Mutations in a nanobody against a DUF1890 domain-containing protein

The target is a DUF1890 domain-containing protein: MPIPNGLTDALIVLGCPESSVQTAITLYLANKLKKEKIRVVVAGTRSAVNLIKVSDFERNYVDETVDLDRCIEDLAEKRIDFDLCFVFVHKDAGISYLATMHSISDAQLFAIVSGGDAEAFESMIDFECEKIVAKTSHNPIPLKKRIDQVITWDV

The starting nanobody, numbered sequentially along its chain rather than by an antibody scheme: EVQLVESGGGVVQPGGSLRLSCAASGFNFRSPRMSWVRQAPGKGPEWVSWILGLVVNGFYADSVKGRFTISRDNSKNTLYLQMNSLRPEDTALYYCARDRKRRKENVIEYSSQGTLVTVSS

This is the structural model for those sequences.
């Protein structure tokens, strides 16, 4: 008899590919989520998604990559949804994507906030959202540590 | 079969403390959102505290922020609500729930029967 599982699908929304920590953190998250038996979809621009595809070329961790605009359309039209949604925030566009996901998705929302302006971006989030914040531009370790402080991984 | 069984209610004086417990079985306890909901006589339900799936920290209604603490012990499949500095307006039937958002509304999937908390002199 299967035990009901409350979480089956996660979306990771990539920000600008200029963020050097984004690819590393995405793969870290995808690895941990897959160990929780959660399917991982990564959405972003072609440039950002290509960095993920090259880094996970054997598809060990990310189950699907999609164009961000198409993903948003599908969510807004209620053709898809997710249980978890992680949004990278290191520039103004990330705040806009986070607010969009809050509006069109029922997913449990996480903001992954980094960069020199991380505290300012964190303060702009005024709706229910789990905030993972580290003032780092190049080193993924502080952000990984914050993820591990916020999320209780099974392993 | 999903079960949620609460305990810890009772009568307490203003300024007192109570700790509610909610034992869960029949599902992966770490995964879903879990909430404490209260319903005072003649009023609708109020979500006073909740904890999202997989996360450590909880959220609180403004009415209880700073006084109540939600926690989840995954090794015991138990959800807790520590209620400090209790006030007469905290008097209500309290129950725990496994719930989720659906179109920006909280939808209770499973709930406990409820335990009465009375705060009076």
């Amino acid at each position: 008899m299967p035990i009901p599982n409350g979480l089956t699908d996660a979306l990771i929304v990539l920000g600008c590919p200029e963020s050097s920590v984004q690819t590393a953190i995405t793969l870290y998250l995808a690895n941990k989520l897959k160990k929780e038996k959660i399917r991982v979809v990564v959405a972003g621009t072609r440039s950002a998604v290509n960095l993920i595809k090259v880094s996970d070329f054997e598809r060990n961790y990310v189950d699907e990559t999609v164009d961000l605009d198409r993903c948003i359309e599908d969510l807004a039209e209620k053709r898809i949804d997710f249980d978890l949604c992680f949004v990278f925030v290191h520039k103004d566009a990330g705040i806009s994507y986070l607010a969009t996901m809050h509006s069109i998705s029922d997913a449990q929302l996480f903001a992954i906030v980094s960069g020199g302006d991380a505290e300012a971006f964190e303060s702009m989030i005024d709706f229910e959202c789990e905030k993972i914040v580290a003032k780092t531009s190049h080193n993924p370790i502080p952000l990984k540590k914050r993820i591990d402080q916020v999320i209780t991984w099974d392993v | 079969e999903v079960q949620l069984v609460e305990s810890g209610g009772g009568v307490v004086q203003p300024g007192g403390s109570l700790r509610l417990s909610c034992a869960a079985s029949g599902f992966n306890f770490r995964s879903p959102r879990m909430s404490w909901v209260r319903q005072a006589p003649g009023k609708g339900p109020e979500w006073v505290s909740w904890i999202l799936g997989l996360v450590v920290n909880g959220f609180y209604a403004d009415s209880v922020k700073g006084r109540f603490t939600i926690s989840r012990d995954n090794s015991k499949n138990t959800l807790y609500l520590q209620m400090n500095s209790l006030r007469p307006e905290d008097t209500a039937l309290y129950y725990c729930a496994r719930d989720r958002k659906r179109r920006k509304e909280n939808v209770i999937e499973y709930s406990s029967q409820g335990t009465l908390v009375t705060v009076s002199s």

All structures and binding effects described here are computed, not measured.

1. Problem: How does the starting nanobody respond to G26L+V55Y? Solution: The variant ranks far worse. The binder's Gly26 only grazes target Pro4, while its Val55 rests against target Phe110 and Glu130. The variant cannot be placed reliably on the target, so its contacts are unknown. Tyrosine may be too bulky for position 55, but the two mutations cannot be judged separately.

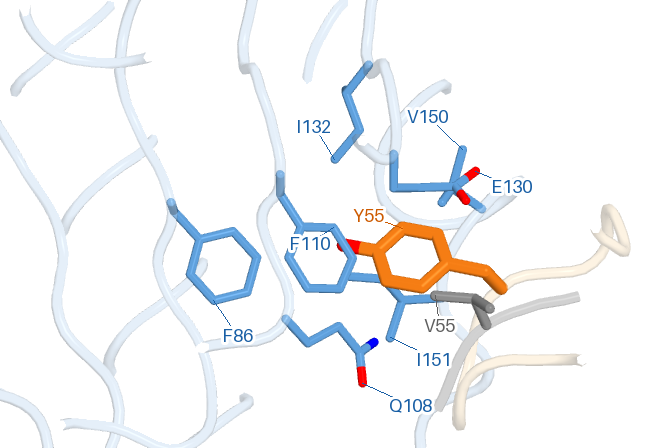
V55Y laid onto the starting pose, with the old side chain gray, the new one orange, and target residues including Phe110 and Glu130 blue. Each close-up shows one of several predicted models, with close polar atoms joined by dashes; some don't hold up in repeat predictions, and the text doesn't count them.

2. Problem: What does L52T+K101H do to the starting design? Solution: It is predicted to weaken binding greatly. The binder's Leu52 lies against target Gln108, and its Lys101 just reaches target Asp106 and Glu128. A shorter threonine might lose the Gln108 contact, but no dependable model of the new complex shows which mutation matters.

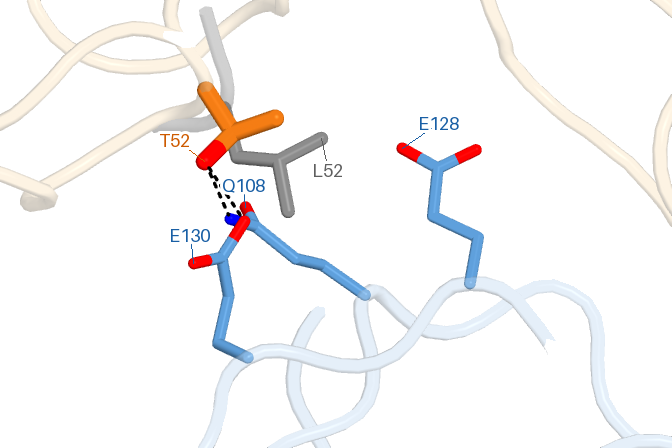
L52T beside target Gln108, Glu128 and Glu130.

3. Problem: How does L54S fare? Solution: It is far inferior by the score. The binder's Leu54 presses against target Leu7, while its backbone makes hydrogen bonds with target Thr152. The variant's binding position is uncertain. Serine offers the same backbone groups, so the likely cost is the loss of leucine's hydrophobic side chain.

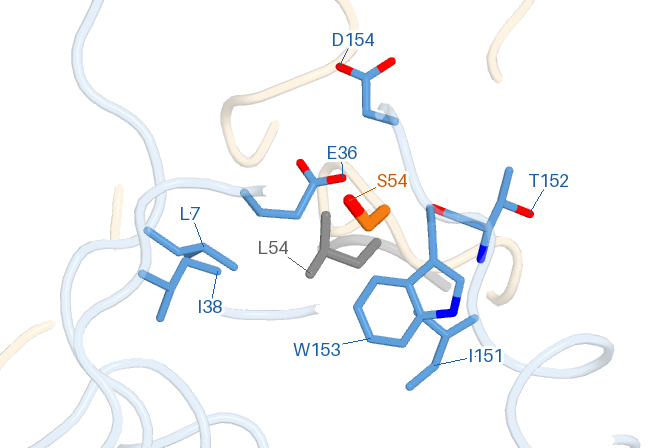
L54S among target Leu7, Ile38, Ile151 and Thr152.

4. Problem: Where does R30A+R102S rank? Solution: It ranks far worse, and no reliable complex emerges. The binder's Arg30 forms a salt bridge with target Glu36, hydrogen-bonds to the backbone of Thr152 and lies against Asp154. Its Arg102 only brushes target Asp106. Losing Arg30 from that acidic patch is the likelier cause, though the pair does not isolate it.

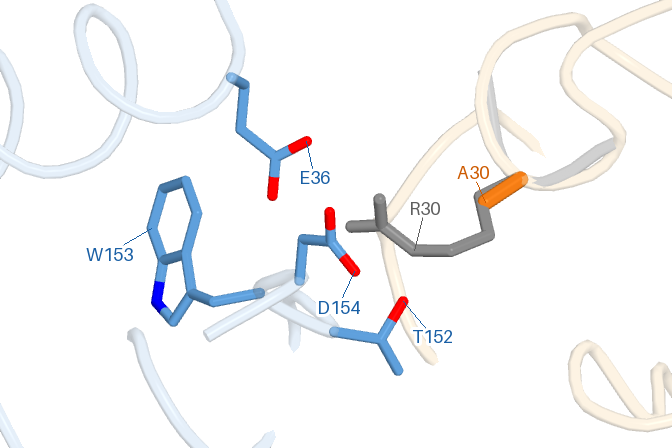
R30A laid onto the starting pose, near target Glu36, Thr152 and Asp154.

5. Problem: What follows from the charge reversal R98E? Solution: The variant is predicted to bind worse. The binder's Arg98 has only marginal contact with target Pro4, and the variant has no trustworthy pose, so the contacts do not explain the result.

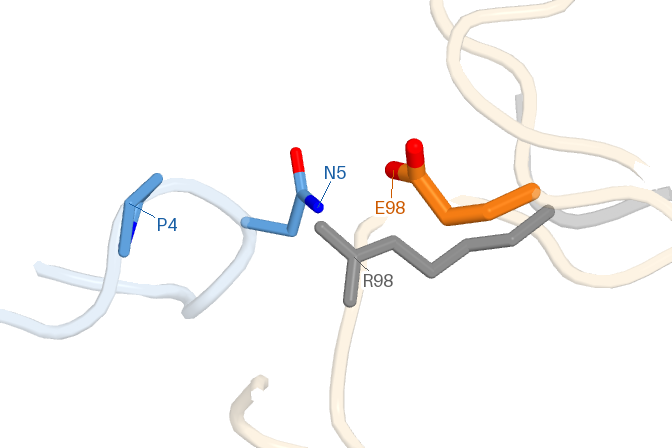
R98E next to target Pro4 and Asn5.

6. Problem: Does V55L, one hydrophobic residue for another, help or hurt? Solution: It is computed to be highly unfavorable, so the starting design stays. The binder's Val55 fits against target Phe110 and Glu130, whereas the leucine variant finds no convincing placement. As with tyrosine, the added bulk may be more than this site accepts.

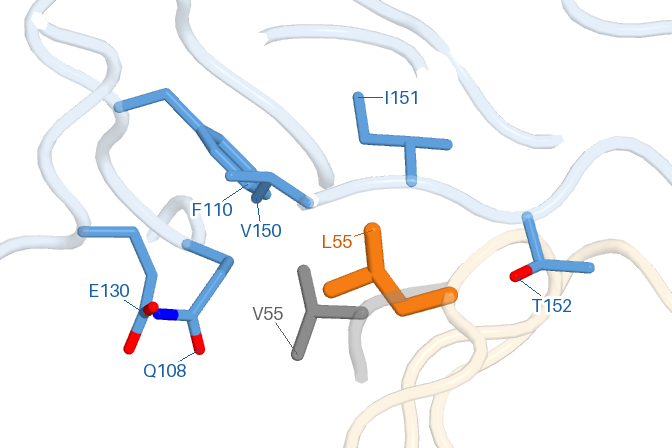
V55L with target Gln108, Phe110, Glu130 and Val150.

7. Problem: What about V55S at the same position? Solution: It ranks better and becomes the best design so far. The binder's Ser55 trades valine's packing against target Phe110 and Glu130 for a hydrogen bond to Glu130. Binder Asn57 now also touches and hydrogen-bonds to Glu130, and binder Phe59 gains contact with target Cys129. A small hydroxyl-bearing side chain plausibly suits the carboxylate and lets its neighbors settle closer.

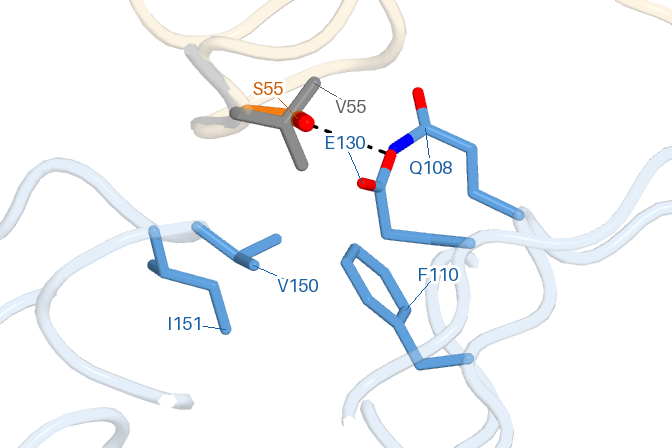
V55S with target Gln108, Phe110 and Glu130.

8. Problem: With Ser55 in place, what is the effect of L52H? Solution: It is predicted to strengthen binding and is carried forward. In the Ser55 design, binder Leu52 only skims target Gln108, Leu109, Glu128 and Glu130. His52 sits against Gln108 and hydrogen-bonds to Glu128, which suggests that a polar ring better matches this polar patch. Binder Phe59 gains contact with Glu130, although binder Asn57 stops packing there and binder Arg33 loses its salt bridge to Glu128.

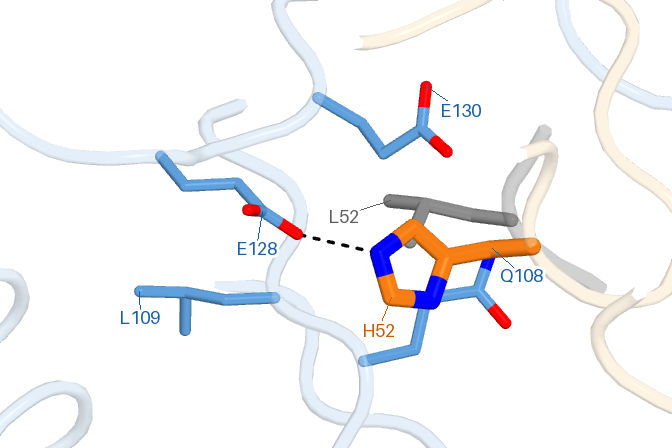
L52H beside target Gln108, Leu109, Glu128 and Glu130.

9. Problem: How does S55W compare with the best design so far, which carries L52H+V55S? Solution: It ranks far worse, with no dependable bound structure. The mutation removes the binder hydroxyl that bonds to target Glu130 and introduces a large double ring. Crowding is a reasonable inference, given the results with leucine and tyrosine.

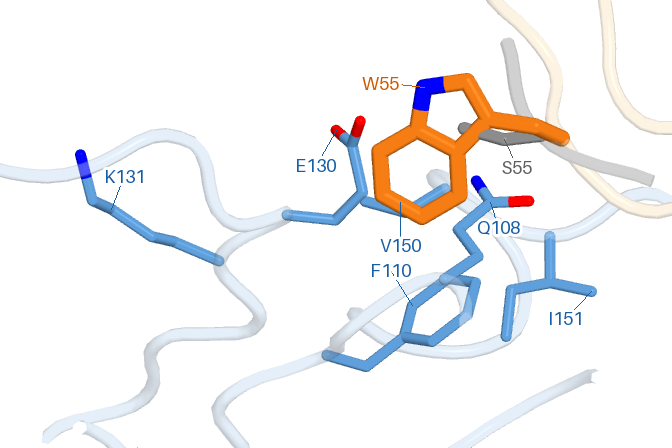
S55W among target Phe110, Glu130, Lys131 and Val150.

10. Problem: What happens with R30W+L54G? Solution: Predicted binding is much weaker, and the new contacts cannot be assigned. Tryptophan cannot reproduce the salt bridge from binder Arg30 to target Glu36, and glycine has no side chain to replace binder Leu54 against target Leu7. Either loss, or both, could account for the drop.

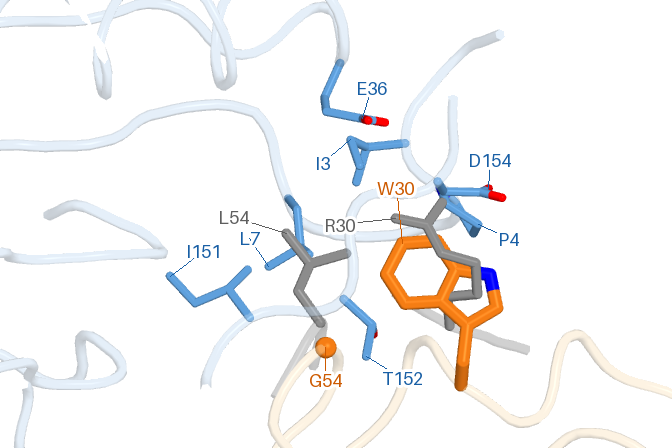
R30W+L54G with target Leu7, Glu36, Thr152 and Asp154.

11. Problem: How does a positive charge, introduced by S55R, fare? Solution: The variant is far inferior by the score. The binder's Ser55 hydrogen-bonds to target Glu130, and arginine could in principle pair with that acid, yet no credible pose results. Size appears to matter more here than complementary charge.

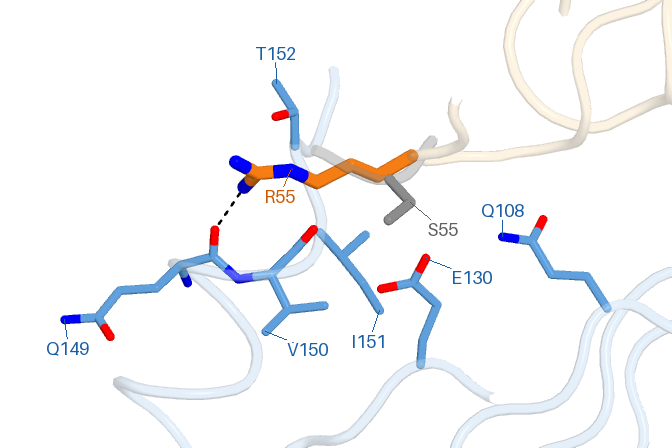
S55R near target Gln108, Glu130, Gln149 and Val150.

12. Problem: Is L54N favorable or unfavorable? Solution: It is computed to be unfavorable. The binder's Asn54 keeps the backbone-to-backbone bond with target Thr152 and adds a hydrogen bond to Gln108, but loses the other Thr152 bond and the Leu7 packing. Binder Gly53 switches its backbone bond from Gln108 to Thr152, and target Glu128 exchanges its bond with binder His52 for a salt bridge with Lys101. The new polar contacts apparently do not repay the losses.

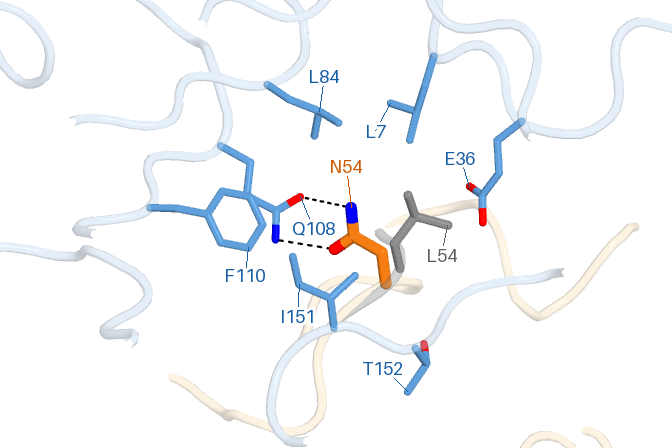
L54N with target Leu7, Gln108, Ile151 and Thr152.

13. Problem: What comes of changing two neighbors with S31L+P32S? Solution: The variant is superior by the score, and both mutations join the best design so far. The binder's Ser31 touches target Leu7, whereas Leu31 covers both Asn5 and Leu7. Binder Pro32 grazes Asn5, and Ser32 makes no lasting contact. Binder Leu54 also gains packing against target Ile151. Broader nonpolar contact may explain the gain, but removing proline could also help by freeing the loop.

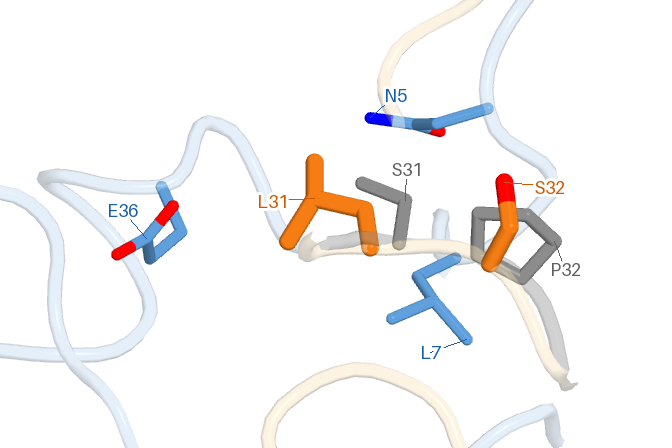
S31L+P32S near target Asn5, Leu7 and Glu36.

14. Problem: How does this updated design take R33V+R98V? Solution: It is predicted to bind far worse. The binder's Arg33 hardly reaches target Glu128, and Val33 has no stable contact. Binder Arg98 by now hydrogen-bonds to the backbone of target Pro4, while Val98 merely brushes Ile3. The backbones of binder Arg103 and Lys104 also lose their bonds to target Asp106. Arg98 may help position that loop, though R33V could share the blame.

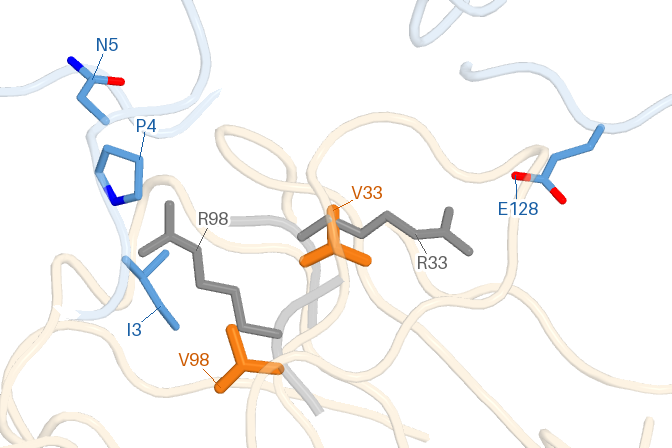
R33V+R98V with target Ile3, Pro4, Asn5 and Glu128.

15. Problem: What does swapping a ring for a charge, as in F59K, do? Solution: The variant ranks far worse. The binder's Phe59 lies across target Glu128, Cys129 and Glu130, and Lys59 makes only glancing contact with them. Despite its two acids, this stretch seems to favor a broad, flat ring over a flexible, positively charged chain.

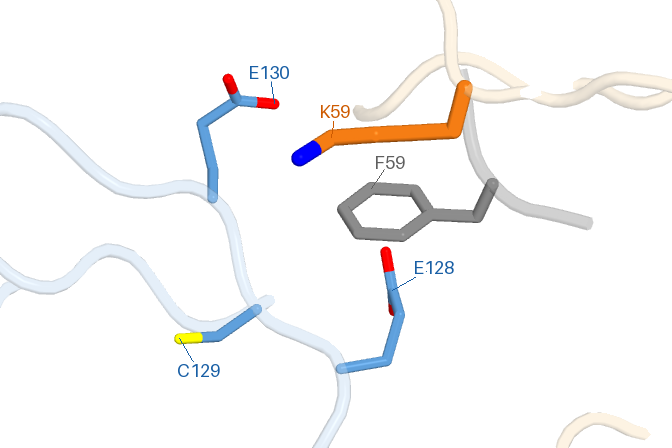
F59K alongside target Glu128, Cys129 and Glu130.

16. Problem: Where does V56I land? Solution: It ranks about the same, and valine stays. Both binder residues pack against target Val150 and share a backbone-to-backbone hydrogen bond with it. Ile56 also reaches target Thr152, but that extra contact brings no clear computed benefit.

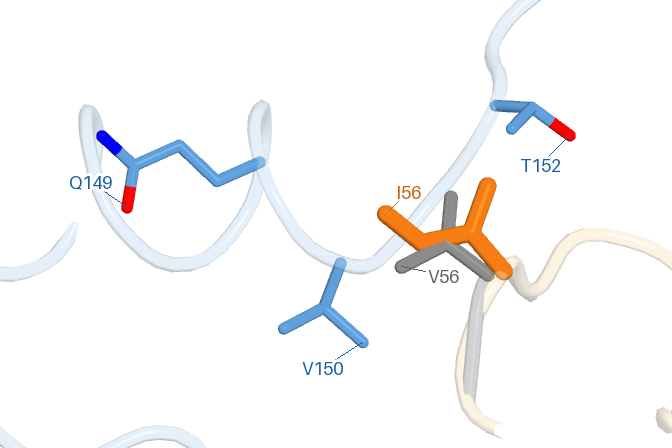
V56I beside target Gln149, Val150 and Thr152.

17. Problem: What is the result of R100K? Solution: Predicted binding is essentially unchanged, and arginine stays. Neither Arg100 nor Lys100 of the binder keeps a stable contact with the target, which probably explains why this exchange of like charges matters little.

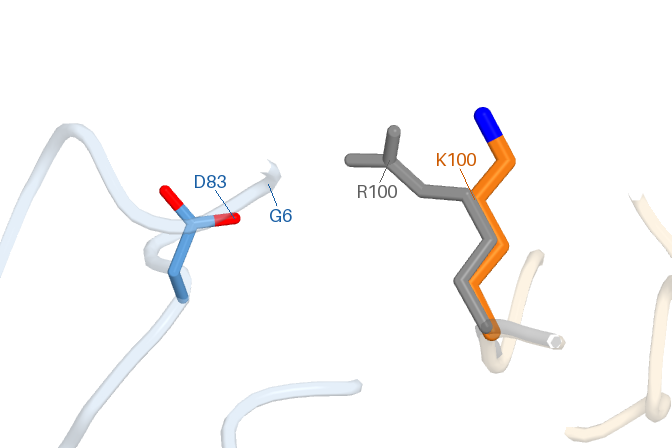
R100K with target Gly6 and Asp83.

The best design overall carries S31L+P32S+L52H+V55S. It ranks far better than the start, and its interface is predicted with confidence.

Its sequence is: EVQLVESGGGVVQPGGSLRLSCAASGFNFRLSRMSWVRQAPGKGPEWVSWIHGLSVNGFYADSVKGRFTISRDNSKNTLYLQMNSLRPEDTALYYCARDRKRRKENVIEYSSQGTLVTVSS

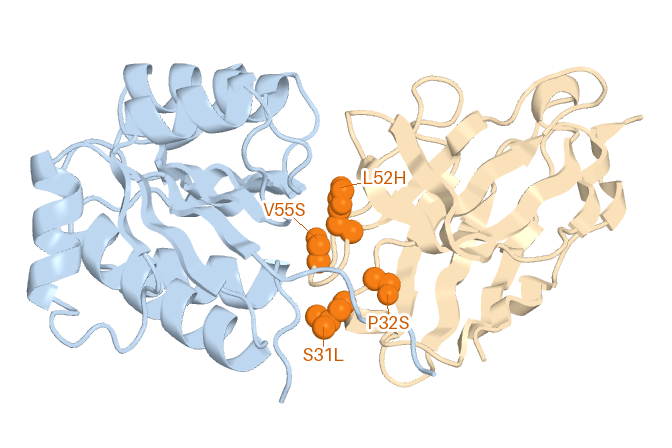
The whole final complex, with the target pale blue, the binder pale orange and the side chains that differ from the start as orange spheres.

What, then, does this target want from a binder? Around target Gln108, Glu128 and Glu130, the predictions favor hydrogen-bonding side chains supported by aromatic packing. The binder's Trp50 and His52 bond to Glu128, its Ser55 and Asn57 bond to Glu130, and its Phe59 spans the stretch from one acid to the other. Position 55 does best when small and polar.

Around target Leu7 and Ile151, the predictions favor hydrophobic contact, from leucine at binder position 54 and possibly at 31, which is tested only together with Ser32. Binder positions 54 and 56 also pair their backbones with target Thr152 and Val150, and valine and isoleucine serve about equally at 56. The modelled contacts further support keeping binder Arg30, which in the final design forms salt bridges with target Glu36 and Asp154, along with binder Arg98 by target Pro4 and the backbone bonds from binder Arg103 and Lys104 to target Asp106.

The predictions argue against anything larger than valine at binder position 55, small or polar replacements for Leu54, lysine at 59 and glutamate at 98. Replacing Arg30 also looks costly, although that evidence comes only from paired mutations.